Mutating a nanobody against chloroplast ribosomal protein uL22c

The target was large ribosomal subunit protein uL22c from Phaeodactylum tricornutum: MSNTQSVTAVAKYIRMSPHKIRRVLDQIRGRSYQEALMILEFLPYDAGGPIWQVIHSAAANAKHNSGLDKKKLIIDKVFADEGPKLKRIRPRAQGRAYKILKPTCHITVVMKAID

The starting nanobody, numbered sequentially along the chain, was: EVQLVESGGGLVQAGDSLRLSCTASGRTSSIFTTAWFRQAPGKEREFVSVINFRVRRIDYADSVRGRFSISADSAKNTVYLQMNSLKPEDTAVYYCAVATTPLGPDYYIPESYDHWGQGTQVTVSS

Modelled complex:
């Protein structure tokens, strides 16, 4: 049954919309660890940075905690959930203050080791 | 093609600071990653520090973490390595290198880099 080891990492409260994150996650689902990082570096999207960091940290933790070979990791599941919206107050220079809601999301990455 | 020129090396005493510069010319818009490597006599070239411009990542070798810092001035196409609290063990030829393709996790590996400078000598006496 489940001899495949997996590693999960979550980055919470990323200050981007889940939609922007999901578009980039779709590019790396099913890719190897190496390919995923290379794709994120190549793509001209701001979402690449946070996702790169989550994957890189997850792989480092997998090696440190479980001795897993990073070269054998693949991106099994990736998804983004909505986080709380952050309230921002527009300056009074326009006659009155008003608020803007800025989206956040939570990024989950599950990697599995292949044999 | 990309050309790199290092400068700022020299002879200093332990505890001193130096700042190395790596100035790029040519097709600099194609640069993804700039790194510093060093090579002491009789030893292999070793990773020192990296800056990745696409994902905004900076990293350091453990032996220099906390003492060295990497930075960039994009207007001058120049990457700097500020080296503080220098030790005799830091004596080496320092090279800058750039990658014009994504490296992913292989940013520590000298063979991953496309273009190299000629190197600048740093000598730290006790």
């Amino acid at each position: 049954m489940s001899n495949t080891q997996s590693v999960t990492a979550v980055a919470k409260y990323i200050r981007m919309s889940p939609h922007k994150i999901r578009r980039v996650l779709d590019q790396i689902r099913g890719r190897s660890y190496q390919e995923a990082l290379m794709i994120l570096e190549f793509l001209p999207y701001d979402a690449g940075g946070p996702i790169w960091q989550v994957i890189h940290s997850a792989a480092a933790n997998a090696k440190h905690n479980s001795g897993l070979d990073k070269k054998k990791l693949i991106i099994d599941k990736v998804f983004a959930d909505e986080g709380p919206k952050l309230k921002r107050i527009r300056p009074r220079a326009q006659g009155r203050a008003y608020k803007i809601l800025k989206p956040t999301c939570h990024i989950t990455v599950v990697m599995k080791a292949i044999d | 093609e990309v050309q790199l020129v290092e400068s700022g090396g020299g002879l200093v005493q332990a505890g001193d600071s130096l700042r190395l510069s790596c100035t790029a010319s040519g097709r600099t818009s194609s640069i993804f990653t700039t790194a510093w490597f060093r090579q002491a006599p009789g030893k292999e070239r070793e990773f020192v520090s990296v800056i990745n411009f696409r994902v905004r990542r900076i990293d350091y070798a453990d032996s220099v973490r906390g003492r060295f810092s990497i930075s960039a001035d994009s207007a001058k196409n120049t990457v700097y390595l500020q080296m503080n609290s220098l030790k005799p063990e830091d004596t080496a030829v320092y090279y800058c290198a750039v990658a014009t393709t994504p490296l992913g996790p292989d940013y520590y590996i000298p063979e991953s880099y496309d273009h190299w400078g000629q190197g600048t000598q740093v000598t730290v006496s006790s």

All structures and binding outcomes described here were predicted computationally, not measured.

The first trial made R57S/G104L in the starting design, which served as the initial reference. Binder Arg57, in CDR2, lay against target Trp52 and hydrogen-bonded to Gln53, while Gly104, in CDR3, made a backbone hydrogen bond to target Glu41. The variant ranked far worse and could not be placed reliably on the target. Serine may have covered too little of the tryptophan, or leucine may have crowded a close backbone approach.

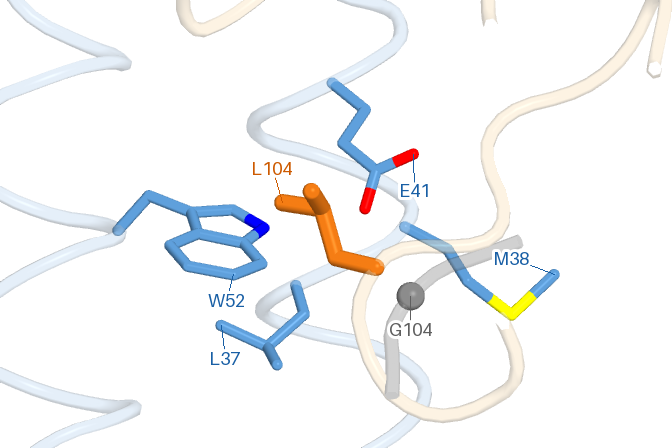
G104L overlaid on the reference pose near target Leu37, Met38, Glu41 and Trp52, with the old side chain gray, the new one orange and target residues blue. In every panel, a dashed line is a polar contact in that particular model; a bond that most other predictions lack is treated as absent in the text.

Trial 2 was R54Y/G104K. Arg54, in CDR2, rested on target Glu41 and hydrogen-bonded to the backbone of Phe42, and Gly104 also held Glu41. The predicted effect was strongly negative, with no dependable binding geometry. Lysine's charge might have suited the glutamate, but that was no help in this pair, which removed both a versatile hydrogen-bond donor and a compact glycine.

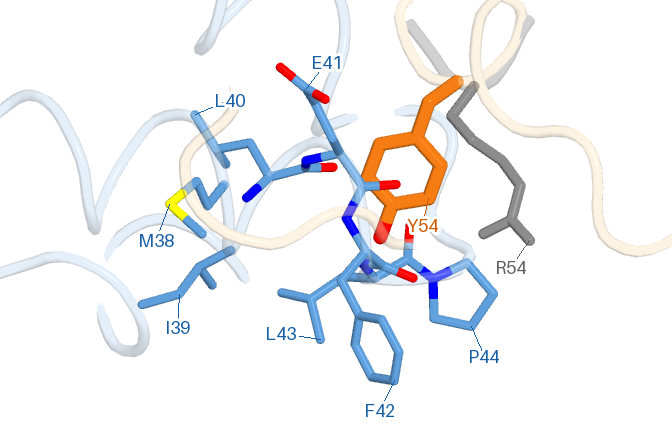
R54Y overlaid on the reference pose beside target residues Met38 to Pro44.

Trial 3 made the single mutation P102I, at a CDR3 proline that sat against target Met38 and Phe42. It was expected to reduce affinity sharply, and the complex became uncertain. Isoleucine is amply hydrophobic, so the likelier problem was shape: proline's ring restrains the backbone and may have preset the loop for the target helix.

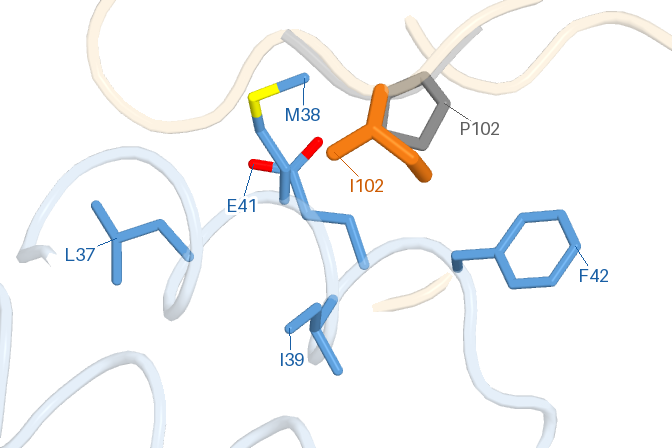
P102I overlaid on the reference pose near target Leu37, Met38, Glu41 and Phe42.

In trial 4 the mutations were R57N/L103Y/G104H/Y107Q. Binder Arg57 touched target Trp52 and Gln53, Leu103 and Gly104 both bonded to Glu41 through their backbones, and Tyr107 grazed Trp52 and His56. This design ranked far worse and found no convincing placement. Two bulky rings may have distorted the segment holding Glu41, though any of the four mutations could have contributed.

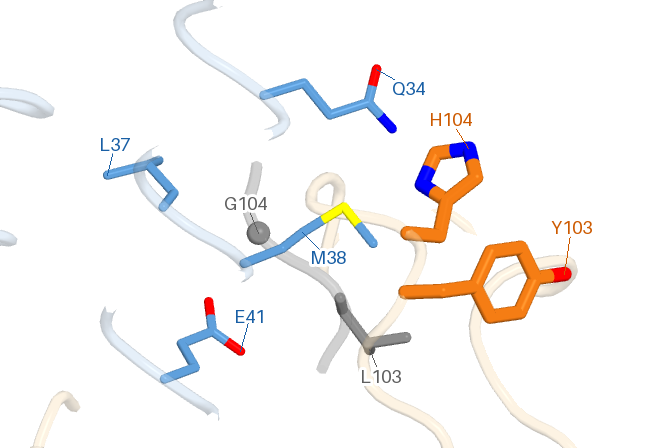
L103Y/G104H overlaid on the reference pose beside target Gln34, Leu37, Met38 and Glu41.

Trial 5 combined F32H/N52Y. Phe32, in CDR1, leaned on target Phe42, and Asn52, in CDR2, hydrogen-bonded to Glu41. The pair had a large negative predicted effect and left the binding mode unresolved. Tyrosine probably could not reproduce the short amide's bond in the same space, and histidine may have been a poorer partner for the phenyl ring.

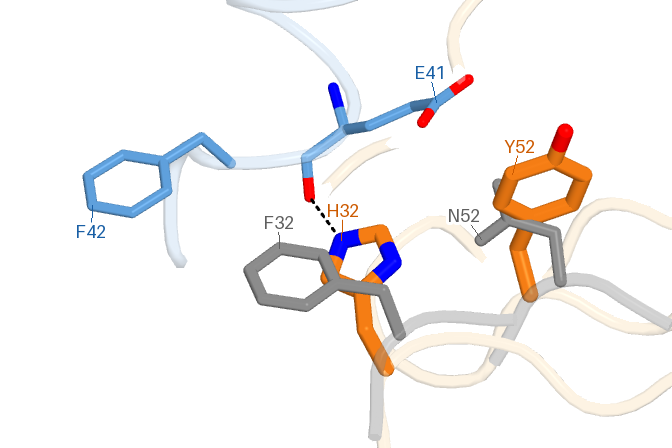
F32H/N52Y with target Glu41 and Phe42.

Trial 6 made R57T alone, replacing the arginine that lay on target Trp52 and bonded to Gln53. It ranked better and became the reference. Thr57 touched both residues without the hydrogen bond, and binder Tyr107 gained a firmer contact with target His56. The arginine's bond was evidently dispensable, and a shorter, uncharged side chain may have let the loops settle against this helix.

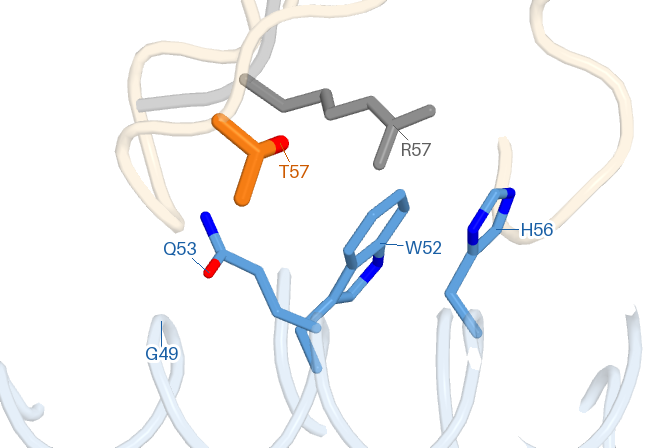
R57T beside target Gly49, Trp52, Gln53 and His56.

Trial 7 introduced V55L/P105Y/D106F/Y107G. In the new reference, Val55 of CDR2 nestled among target Leu40, Glu41, Gly48 and Trp52. In CDR3, Pro105 contacted Tyr33, Gln34 and Leu37, Asp106 only brushed Gln34, and Tyr107 lay against Trp52 and His56, hydrogen-bonding to the latter. A large loss of affinity was predicted, with no trustworthy model of the complex. Overfilling the valine's niche or stripping away the ring at 107 could have explained it, but neither was isolated.

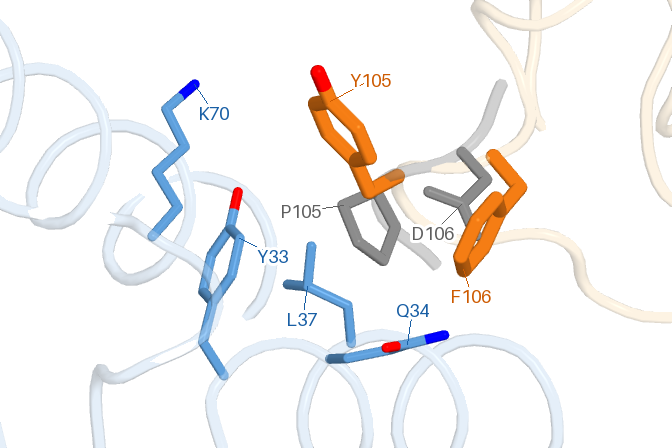
P105Y/D106F overlaid on the reference pose near target Tyr33, Gln34, Leu37 and Lys70.

Trial 8 paired T57H/G104L, altering the threonine on target Trp52 and Gln53 and the glycine bonded to Glu41. The variant ranked far below the reference, and its placement was unreliable. G104L had now fared badly with two different partners at 57, which suggested that the leucine was the liability.

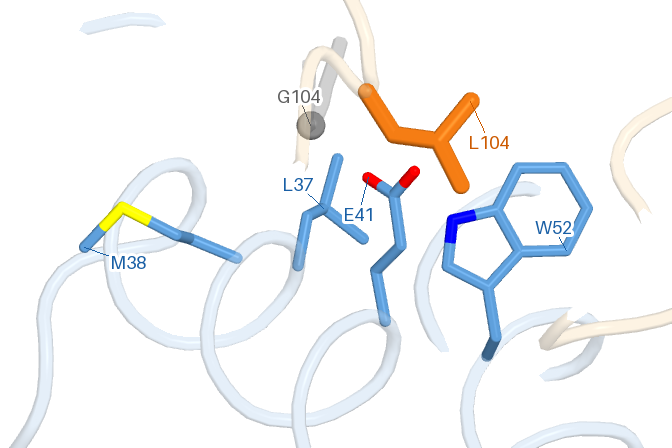
G104L among target Leu37, Met38, Glu41 and Trp52.

Trial 9 was G104F/Y107F, at the glycine holding target Glu41 and the tyrosine that met Trp52 and bonded to His56. Its predicted effect was strongly negative, again without a well-defined complex. Phenylalanine kept the ring at 107 and lost only a hydroxyl, so the much larger change at 104 seemed the likelier cause.

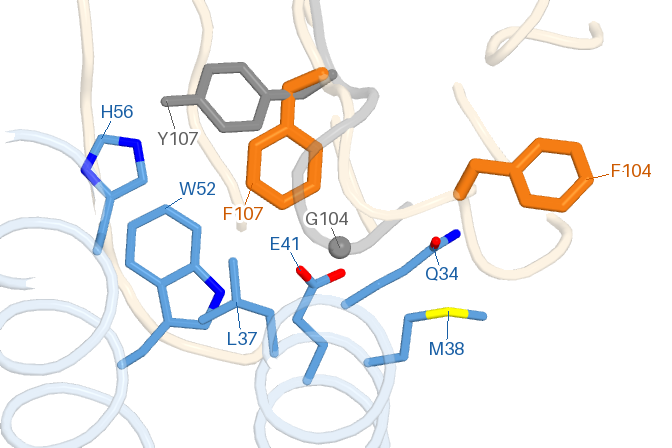
G104F/Y107F overlaid on the reference pose with target Gln34, Leu37, Met38, Glu41, Trp52 and His56.

Trial 10 made G104Y/P105Y, replacing the glycine at target Glu41 and the proline beside Tyr33, Gln34 and Leu37. The mutations were expected to reduce affinity greatly, and no clear binding mode emerged. Leucine, lysine, histidine, phenylalanine and tyrosine at 104 had all accompanied the same result. Although none was tested alone, the pattern suggested that the loop had no room for a large side chain there, or needed a backbone conformation that glycine adopts most easily.

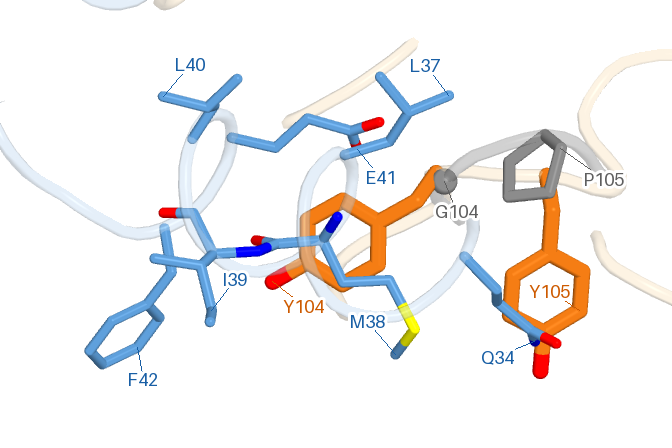
G104Y/P105Y overlaid on the reference pose near target Gln34 and Leu37 to Phe42.

Trial 11 brought together F32W/N52D/Y107R/Y108E. Binder Phe32 touched target Phe42, Asn52 bonded to Glu41, Tyr107 engaged Trp52 and His56, and Tyr108 had no lasting contact. The design ranked far worse and could not be positioned with confidence. Aspartate at 52 would have set a negative charge against Glu41 in place of a hydrogen-bond donor, a plausible cause among several.

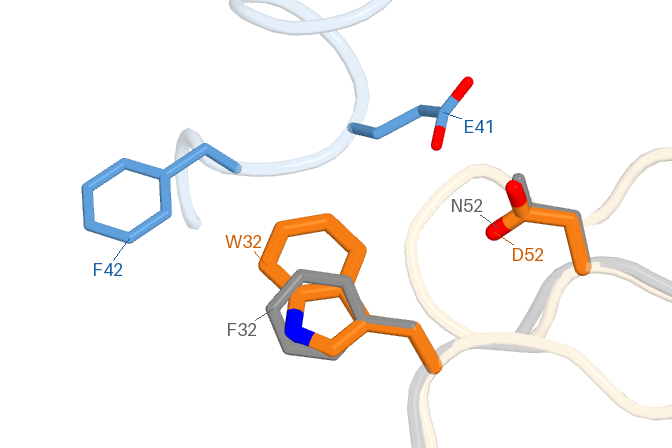
F32W/N52D overlaid on the reference pose beside target Glu41 and Phe42.

Trial 12 was P105Y/D106Y, at the proline contacting target Tyr33, Gln34 and Leu37 and the aspartate that skimmed Gln34. The predicted effect was positive, and both mutations joined R57T in the reference. Tyr105 kept the proline's partners, reached Lys70 and made a backbone hydrogen bond to Gln34. Tyr106 lay against Gln34, to which the backbone of binder Leu103 now also bonded. The broad rings probably covered more of the helical surface, though their separate contributions were unknown. Since P105Y was accommodated here, the losses in trials 7 and 10 more likely came from its companions.

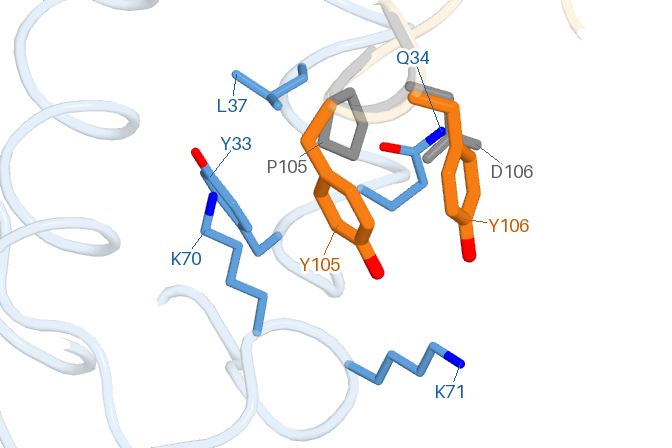
P105Y/D106Y with target Tyr33, Gln34, Leu37, Lys70 and Lys71.

Trial 13 made I109D/S112G, at two CDR3 positions with no persistent target contact. The variant ranked about level with the reference and was not kept. Neither new residue engaged the target, consistent with this stretch lying outside the interface.

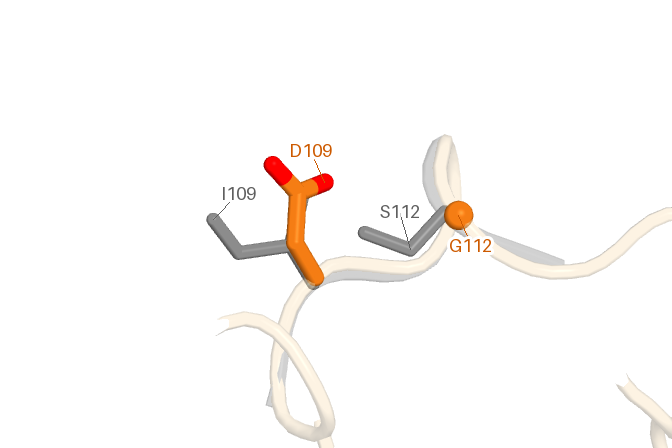
I109D/S112G, with no target residue near enough to be drawn.

Trial 14 combined F32Y/T57F/T101R/I109D. Binder Phe32 rested on target Phe42 and Thr57 on Trp52 and Gln53, while Thr101 and Ile109, in CDR3, made no regular contact. The set was expected to enhance affinity, and all four mutations entered the reference. Tyr32 now lay against Glu41, Phe57 met Trp52 and His56, and Arg101 and Asp109 still did not engage the target. Aromatic contact at 57 was an attractive explanation, and tyrosine offered the glutamate a more polar neighbor, but no mutation could be credited individually. Phenylalanine's fit also argued that small size was not what mattered at 57.

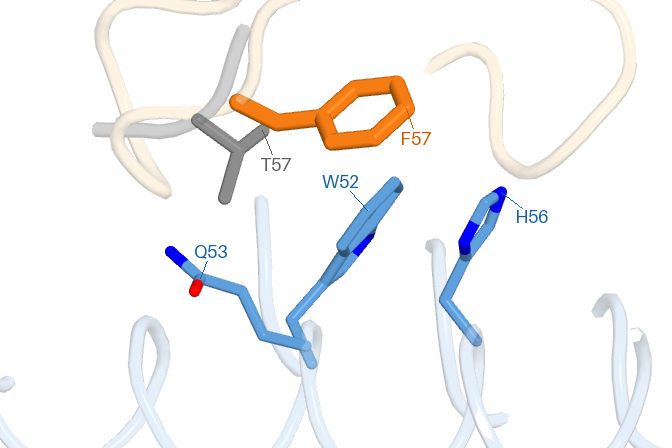
T57F beside target Trp52, Gln53 and His56.

Trial 15 made P102L, where the proline now touched target Met38, Glu41 and Phe42. It ranked worse, and the proline stayed. Leu102 retained all three partners, and binder Arg56 even gained a contact with target Tyr45, so the contacts did not explain the decline. Together with P102I, the result suggested that proline supplied a shape or rigidity that other hydrophobic residues lacked.

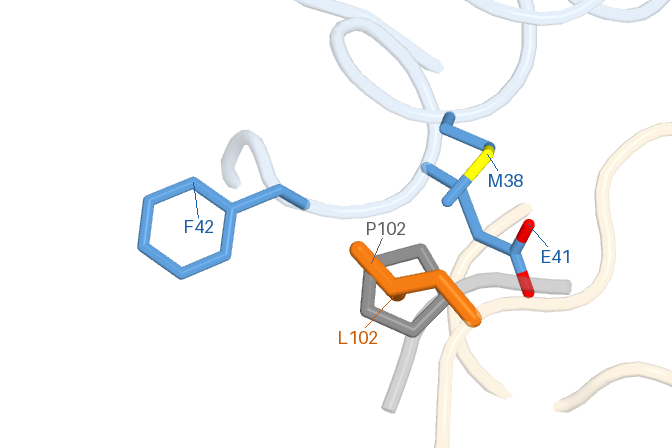
P102L against target Met38, Glu41 and Phe42.

Trial 16 introduced T33K, at a CDR1 threonine with no stable target contact. The predicted effect was strongly negative, and the complex lost its definition. No lost contact accounted for this. The long, charged lysine may have disturbed the neighboring binder residues that surrounded target Glu41.

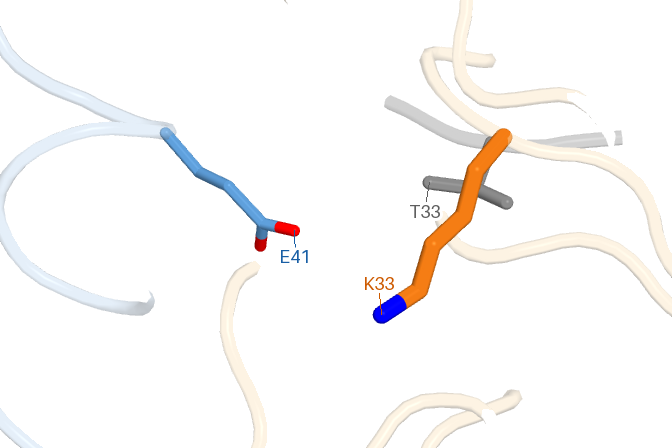
T33K near target Glu41.

The best design was therefore the one from trial 14, carrying F32Y/R57F/T101R/P105Y/D106Y/I109D relative to the start. It ranked far better than the starting nanobody, and its interface was predicted with confidence.

Its sequence was: EVQLVESGGGLVQAGDSLRLSCTASGRTSSIYTTAWFRQAPGKEREFVSVINFRVRFIDYADSVRGRFSISADSAKNTVYLQMNSLKPEDTAVYYCAVATRPLGYYYYDPESYDHWGQGTQVTVSS

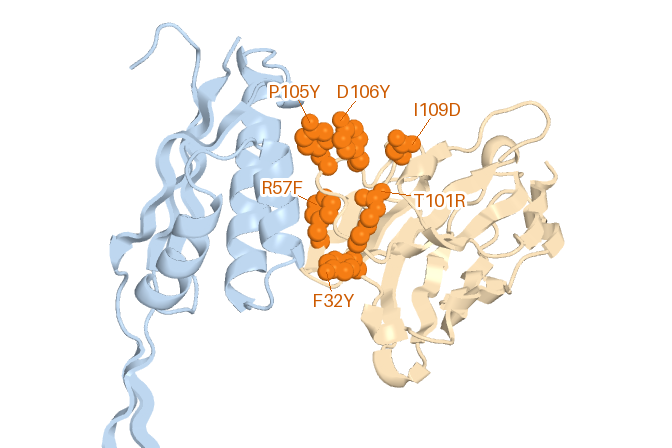
The final complex, with the target pale blue, the binder pale orange and side chains that differ from the start shown as orange spheres.

The predictions favored a binder built around target Glu41. That residue took hydrogen bonds from binder Asn52 and the backbones of Leu103 and Gly104, while Arg54 bonded to the target backbone at Glu41 and Phe42, and Tyr32 and Val55 lay alongside. The preferred arrangement kept a small neutral donor at 52, arginine at 54, compact valine at 55, proline at 102 against Met38 and Phe42, and glycine at 104. On the flanks, the best-ranked design used aromatic rings: Phe57 against target Trp52 and His56, where threonine had also outranked arginine, Tyr105 across Tyr33, Gln34, Leu37 and Lys70, and Tyr106 on Gln34. Positions 109 and 112 appeared tolerant.

The clearest things to avoid, on these predictions, were isoleucine or leucine at 102 and lysine at 33, each tested alone. Large side chains at 104 consistently accompanied steep losses, though always in combination, and weaker evidence counted against bulk or negative charge at 52 and against replacing Arg54, Val55 or Tyr107. Overall, the models favored leaving the hydrogen-bonding core around Glu41 intact and adding aromatic surface at its edges.